Interviewer: What chemical problem does a binder face with the DUF1344 domain-containing protein from Hyphomicrobiales?

Designer: Its sequence opens with a greasy stretch, then turns rich in small and polar residues. A binder must bury nonpolar surface without stranding polar groups. The structures and binding effects here are all computed, so they may be mistaken.

Interviewer: The target sequence is: MKKILATTVASLAFIGMAYAATVEGVVQSVDPATRTVTLQDGKSFVAPEGTSLDSLAAGAKVRLTVDDTTGAVTAIDKAS

The starting minibinder, 67 residues long, is: SEEAAVRATISKLESVQRENTRVLDDLRARGDDNANIIRNLLDRNRSIASKLRVFRAALEALRRASS

In silico complex, binder last:
């Protein structure tokens, strides 16, 4: 019983561990004080600490890498 | 180990929750009525809290099985 329960719990941990998702959009605004990026579709994200937000401009196409477990943005890339 | 992986996941969730709360506090202190950002962060923190409960229970079960 205990071995089966521990194995099931470990499987849940694997399922819940970080998966990356990609979100594409066009930047509507950037708030550097809160590190918040708002896309033109109305979605808002908090950028990782140390990200160079000053180089992002309204109208820039971006690709966000999002940790599906936490919902946190882990990377921001400019799309061509 | 399985226990270490669960601990790492809990730590990551707690870190993101703290950061979201910090941003929420900053937005509210500025008096900016950015309702969409605030709601998004509250929803994310609620989701994180639910996941923390599951992973903390998993950690406790693993610790009991390993002792």
């Amino acid at each position: 019983m205990k071995k089966i329960l521990a194995t099931t719990v470990a499987s849940l941990a694997f399922i819940g561990m970080a998966y990356a998702a990609t979100v594409e959009g066009v930047v509507q605004s950037v708030d550097p004080a809160t590190r918040t990026v708002t896309l033109q579709d109305g979605k808002s994200f908090v950028a990782p600490e140390g990200t160079s937000l000053d180089s992002l401009a309204a109208g820039a196409k971006v690709r966000l890498t999002v940790d599906d477990t936490t919902g946190a943005v882990t990377a921001i890339d400019k799309a061509s | 180990s399985e226990e270490a992986a669960v601990r790492a996941t809990i730590s990551k969730l707690e870190s993101v929750q703290r950061e979201n709360t910090r941003v929420l506090d900053d937005l509210r202190a500025r008096g900016d009525d950015n309702a969409n950002i605030i709601r998004n962060l509250l929803d994310r923190n609620r989701s994180i809290a639910s996941k923390l409960r599951v992973f903390r229970a998993a950690l406790e079960a693993l610790r009991r099985a390993s002792s």

Every mutation is in the binder, which begins without a reliable pose. Take Glu2→Ala, in its first helix: better, worse or tie?

Designer: A predicted tie. The pose stays unresolved, and the start remains the incumbent, our best so far.

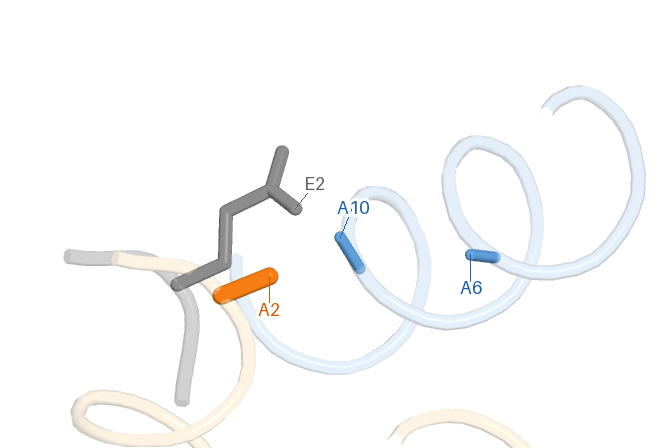
Glu2→Ala near target Ala6 and Ala10, with the old side chain gray, the new one orange and target residues blue. These views use one predicted model apiece and draw its polar contacts as dashes; the description keeps to bonds found in a majority of the models.

Interviewer: What would Leu13→Tyr, in the same helix, do to binding?

Designer: Probably weaken it. Neither version docks convincingly, so contacts offer no explanation.

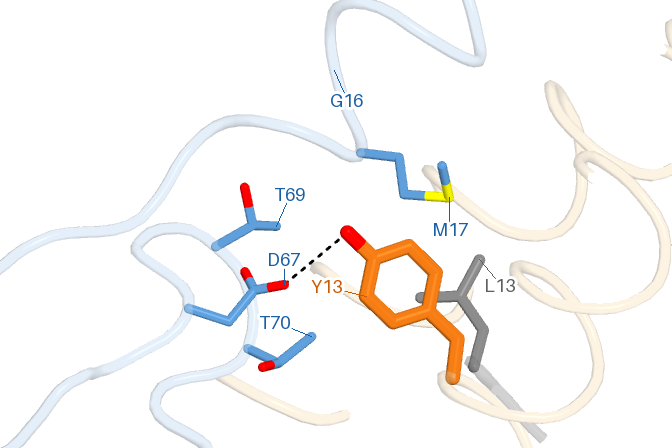
Leu13→Tyr near target Asp67, Thr69 and Thr70.

Interviewer: Does Glu19→Arg, with Ile37→Val in the second helix, disrupt association?

Designer: No, predicted association improves, and a pose emerges. Arg19 lies against target Val46, and Val37 against target Thr36 and Ser44, all strand residues. Either mutation could be responsible, and both enter the incumbent.

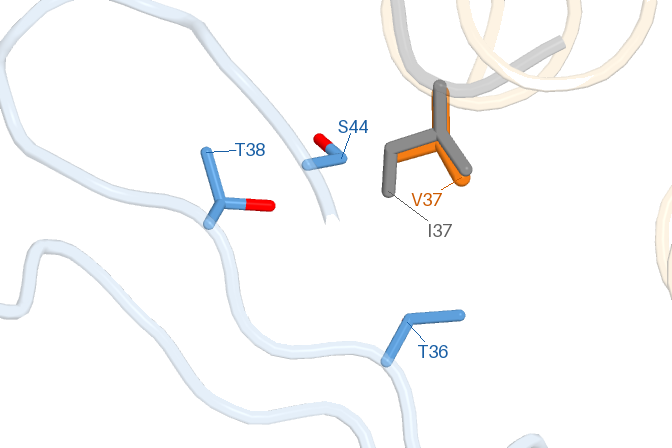
Ile37→Val near target Thr36, Thr38 and Ser44.

Interviewer: Binder Arg44 hydrogen-bonds to the backbone of target Ser44 and rests on target Phe45. Does Arg44→Lys compromise binding?

Designer: No, predicted binding is intact, although lysine only grazes those residues and target Gly71. Arginine's contacts seem dispensable, but without a gain it stays.

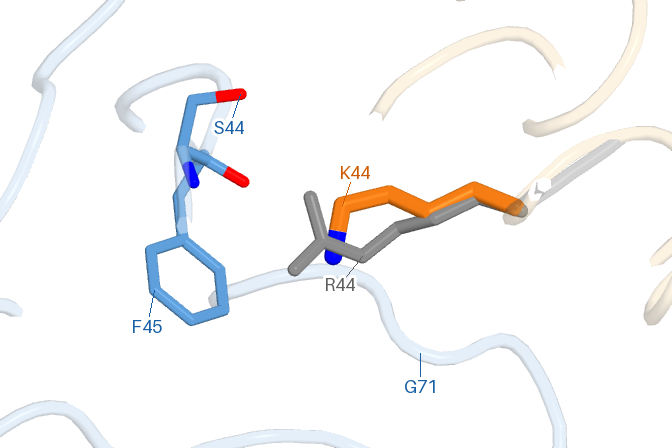
Arg44→Lys near target Ser44, Phe45 and Gly71.

Interviewer: Val37 sits on target Thr36 and Ser44. Is the Val37→Leu mutant a better binder than the incumbent?

Designer: It's predicted to be poorer. Leucine keeps only Thr36, and contacts with target Val9, Met17 and Phe45 vanish elsewhere. The longer side chain may shift the whole binder.

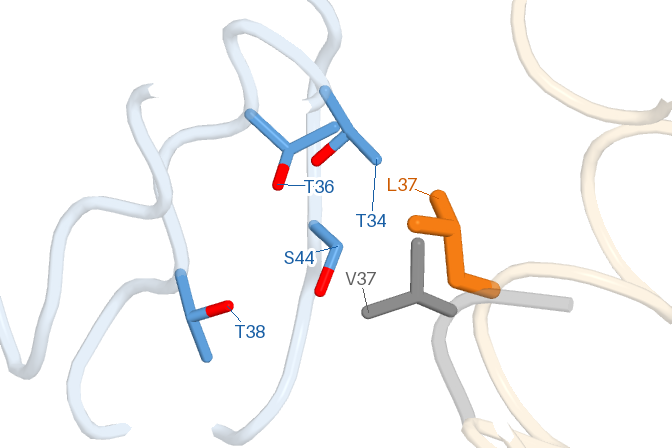
Val37→Leu near target Thr36, Thr38 and Ser44.

Interviewer: Glu2 touches target Ala10, and Asn40 hydrogen-bonds to the backbone of target Gly42. Would Glu2→Arg with Asn40→Lys be preferred?

Designer: No, the incumbent is predicted to bind far better. The mutant has no dependable pose. Lysine cannot accept hydrogen bonds as an amide does, and might repel target Lys43, but Arg2 could also be at fault.

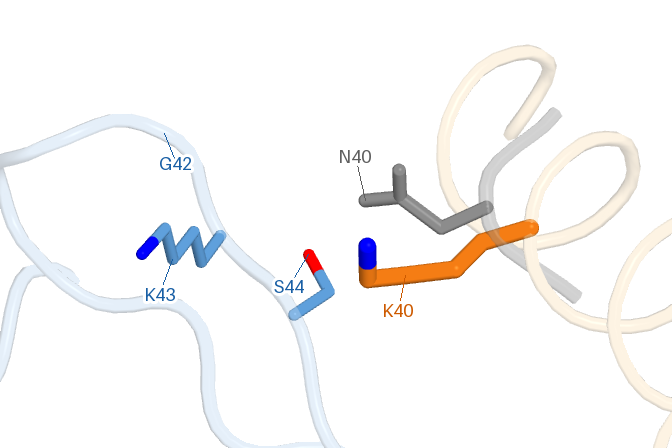
Asn40→Lys near target Gly42, Lys43 and Ser44.

Interviewer: Leu13 now nestles against the target's Thr69 and Thr70 loop. How would you tag Leu13→Phe?

Designer: Far worse in the prediction, with the pose lost. Tyrosine also fared poorly, so an aromatic ring is probably too bulky or rigid here.

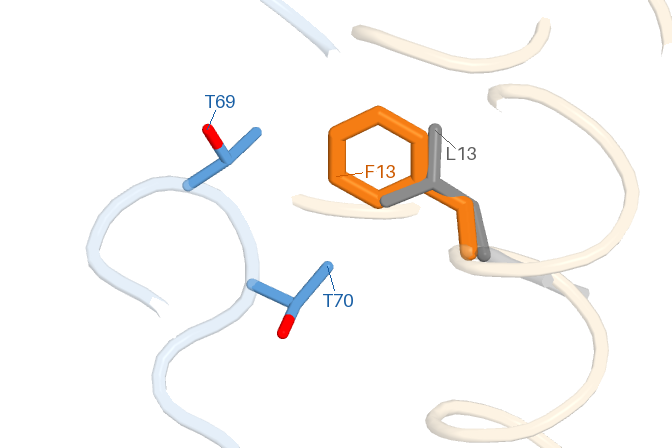
Leu13→Phe near target Thr69 and Thr70.

Interviewer: Ala61, late in the second helix, touches target Leu5. What do you expect from Ala61→Ser?

Designer: Probably no change. Serine makes no lasting contact. The binder lets go of target Val9 and Met17 while Glu2 picks up target Leu12, suggesting that packing on the target's helix is adaptable. Alanine stays.

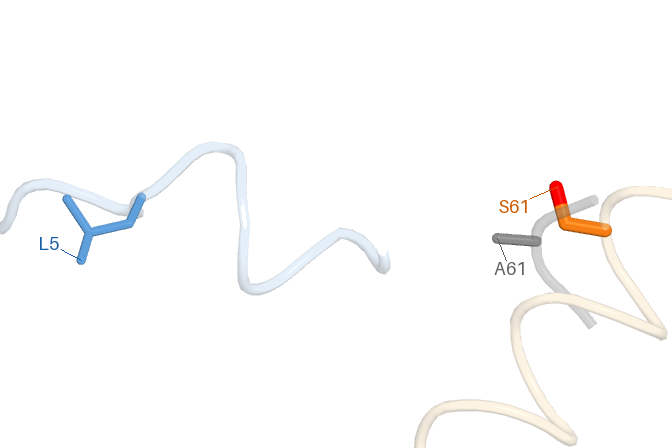
Ala61→Ser near target Leu5.

Interviewer: Asn20 brushes target Val46, and Asn40 bonds to target Gly42. Does Asn20→Gln with Asn40→Tyr disrupt association?

Designer: Yes, in the model, and the pose becomes uncertain. Swapping a backbone-bonding amide for a large ring may be costly, though Gln20's effect can't be separated out.

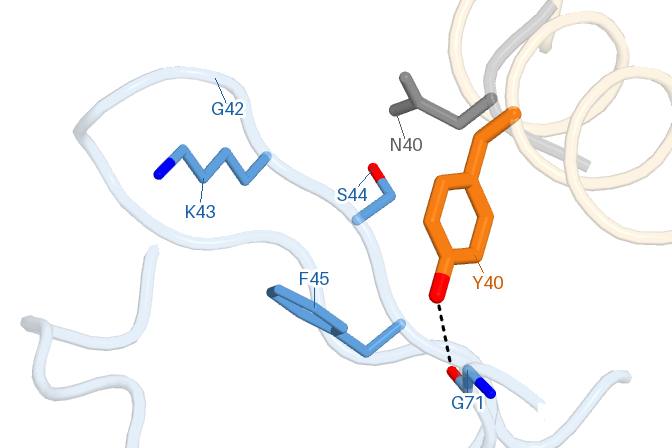
Asn40→Tyr near target Gly42, Lys43 and Ser44.

Interviewer: Asp26, in the first helix, hardly reaches target Thr34, a loop residue. Does Asp26→Ile compromise binding?

Designer: It doesn't; predicted binding strengthens. Isoleucine settles against Thr34, plausibly covering its methyl group better than a water-seeking carboxylate could. This becomes the incumbent.

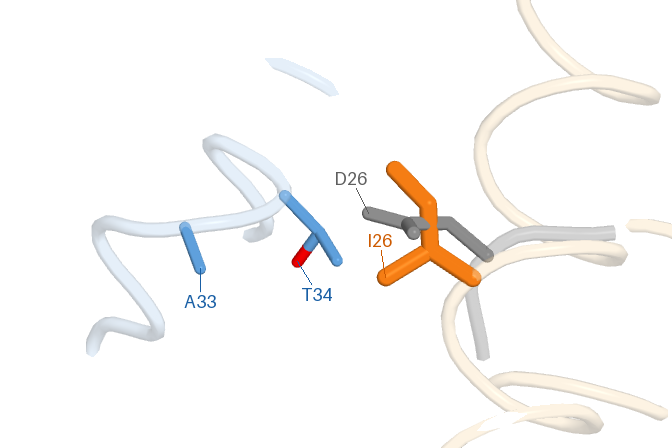
Asp26→Ile near target Ala33 and Thr34.

Interviewer: Arg30 forms a salt bridge with target Asp31, and Asn36 hydrogen-bonds to the backbone of target Gly42. Does Arg30→Tyr with Asn36→Ser make a better binder?

Designer: A far poorer one, by prediction, with no settled pose. Tyrosine lacks the charge and serine has less reach, so either or both may remove an anchor.

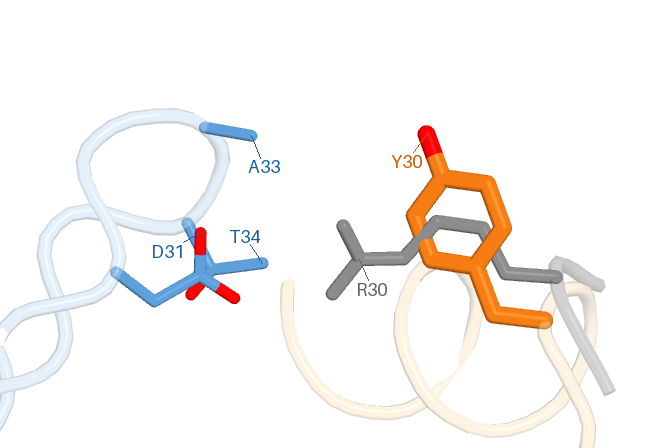
Arg30→Tyr near target Asp31, Ala33 and Thr34.

Interviewer: Lys12, in the first helix, pairs with target Asp67 and leans on target Thr70. Would Lys12→Arg be preferred?

Designer: Yes, it's predicted to bind better, and it is carried forward. The salt bridge persists while the Thr70 contact goes. Arginine's flat, multi-donor head may grip the carboxylate more effectively.

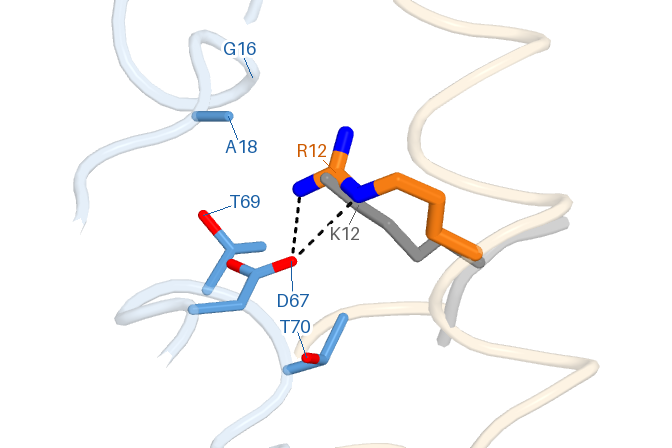
Lys12→Arg near target Asp67, Thr69 and Thr70.

Interviewer: Ala58, in the second helix, has no stable contact at this stage. Is Ala58→Ser better, worse or a tie?

Designer: A computed tie. Serine finds no partner either, so alanine remains.

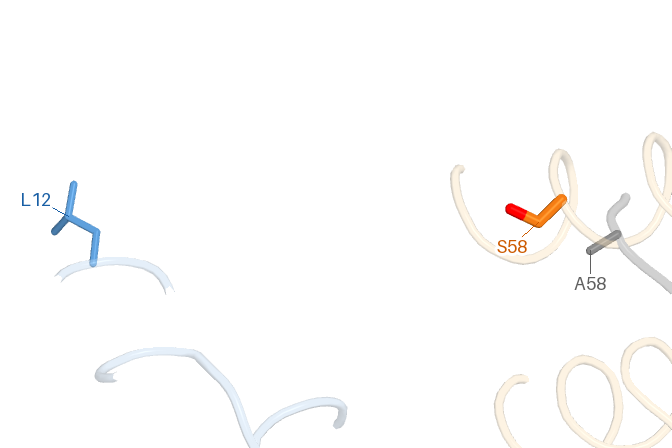
Ala58→Ser near target Leu12.

Interviewer: Binder Arg44 still bonds to the backbone of target Ser44, while Ser66, near the binder's end, holds nothing. What would Arg44→His with Ser66→Ala do?

Designer: Probably strengthen binding, and both join the incumbent. His44 hydrogen-bonds to the backbone of target Thr70 and lies against target Gly71, though Val37 loses target Ser44. A compact ring may suit that loop. Ala66 makes no steady contact, but could help by stabilizing the helix.

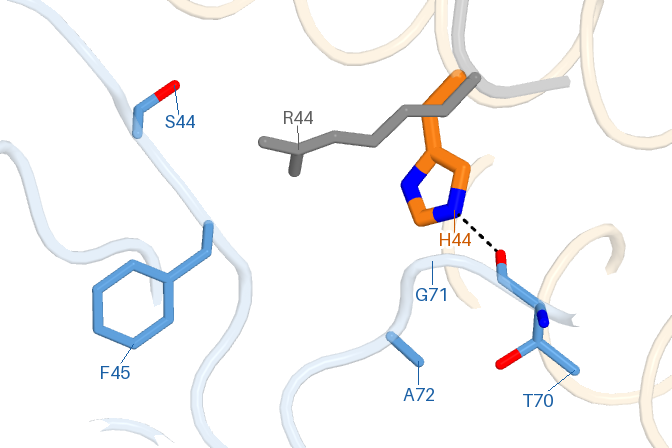
Arg44→His near target Ser44, Thr70 and Gly71.

Interviewer: Val16, in the first helix, sits on target Thr70 and Ala72, and Phe55, in the second, on target Thr69. Does Val16→Ala with Phe55→Leu disrupt association?

Designer: Yes, severely, in the prediction. Ala16 just skims its partners, and Leu55 only grazes target Ala13. Lys51 also loses target Thr69, and Val23 gaining target Val46 doesn't compensate. Shrinking both side chains probably leaves the loop poorly covered.

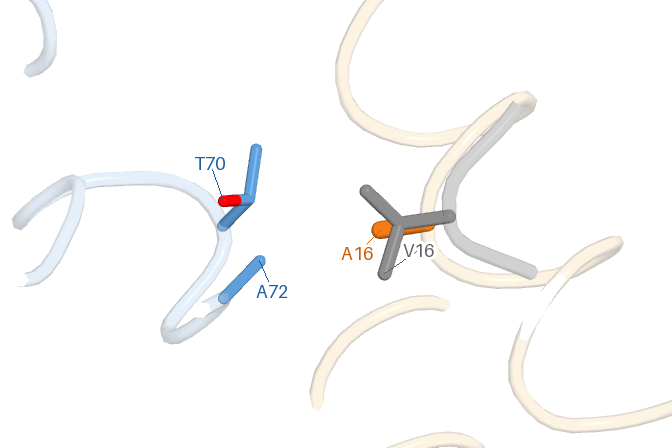
Val16→Ala near target Thr70 and Ala72.

Interviewer: Does Val16→Leu alone, at that same contact, compromise binding?

Designer: Yes, predicted binding suffers. Leucine still meets target Thr70 and Ala72, but His44 comes off target Gly71. The extra bulk may prop the loop away from the second helix.

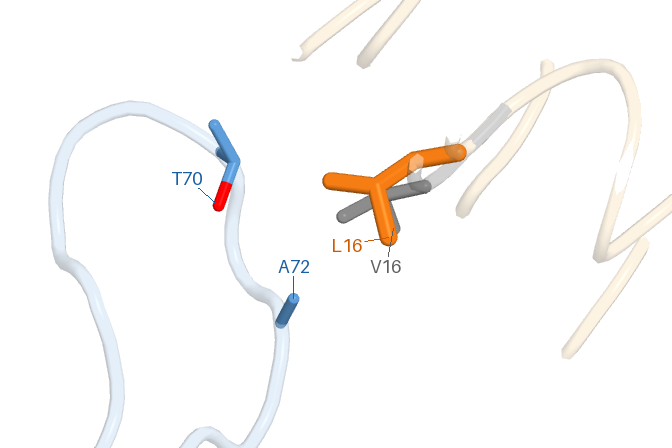
Val16→Leu near target Thr70 and Ala72.

Interviewer: Asn40 currently hydrogen-bonds to target Ser44. Is the Asn40→Gln mutant the better binder?

Designer: Yes, as modelled, and it becomes the incumbent. Glutamine bonds to the backbones of target Gly42 and Ser44 and lies along target Lys43 and Ser44, while Val37 regains Ser44. One more methylene apparently lets the amide span the strand's edge.

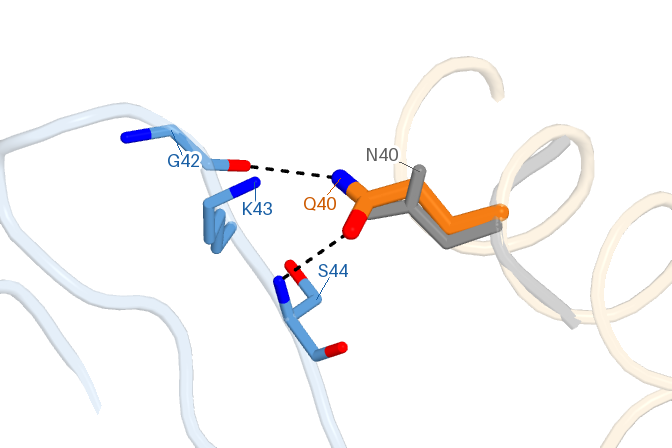
Asn40→Gln near target Gly42, Lys43 and Ser44.

Interviewer: Gln40 holds that strand, and Arg19 rests on target Val46. Would Arg19→Thr with Gln40→Asn be preferred?

Designer: No, the incumbent is expected to bind better. Thr19 scarcely reaches Val46, Asn40 keeps only the Gly42 bond, and Val54 loses target Leu12. Undoing the glutamine gain likely contributes; threonine's share is unclear.

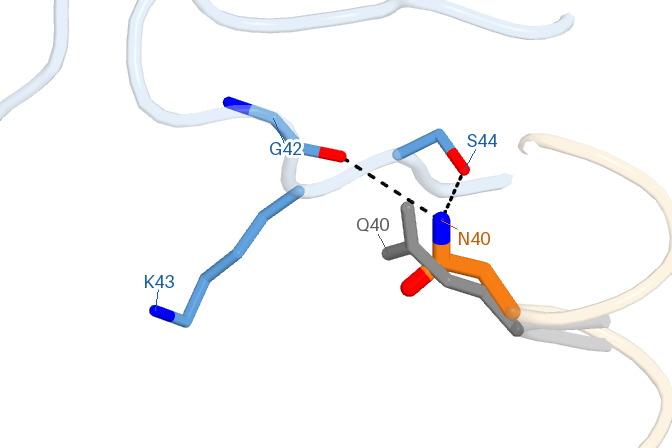
Gln40→Asn near target Gly42, Lys43 and Ser44.

Interviewer: Which design is best overall?

Designer: The one carrying Lys12→Arg, Glu19→Arg, Asp26→Ile, Ile37→Val, Asn40→Gln, Arg44→His and Ser66→Ala. It has a confident modelled interface and is predicted to bind far better than the start.

Its sequence is: SEEAAVRATISRLESVQRRNTRVLDILRARGDDNANVIRQLLDHNRSIASKLRVFRAALEALRRAAS

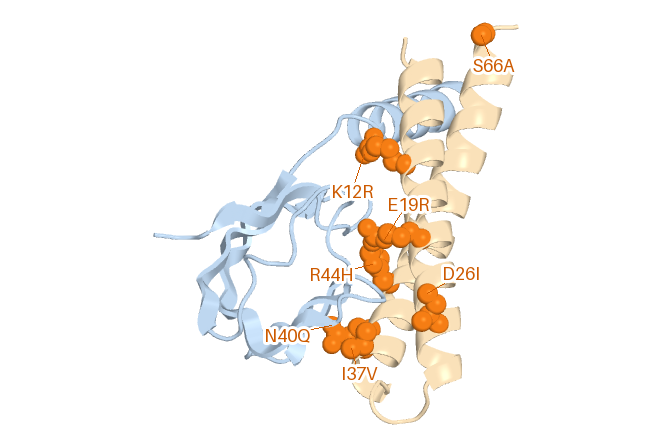
The final complex, with the target pale blue, the binder pale orange and side chains that differ from the start as orange spheres.

Interviewer: What does this target want from a binder?

Designer: The predictions favor closely sized packing around the target's Thr69 to Ala72 loop, from Leu13, Val16 and Phe55, with His44 and Lys51 bonding to its backbone. They favor arginines at binder positions 12 and 30, facing target Asp67 and Asp31. Along the target's strands, they favor the amides of Asn36 and Gln40 for backbone hydrogen bonds, a compact Val37, and the long Arg19 over target Val46. Target Thr34 suits nonpolar cover from Val23, Ile26 and Leu27. Binder positions 58 and 61, toward the target's helix, tolerate serine.

They disfavor aromatics at binder position 13 and leucine at 16 or 37. Shrinking 16 and 55, replacing 30 and 36, and putting lysine or tyrosine at 40 also look risky, though that evidence comes only from paired mutations.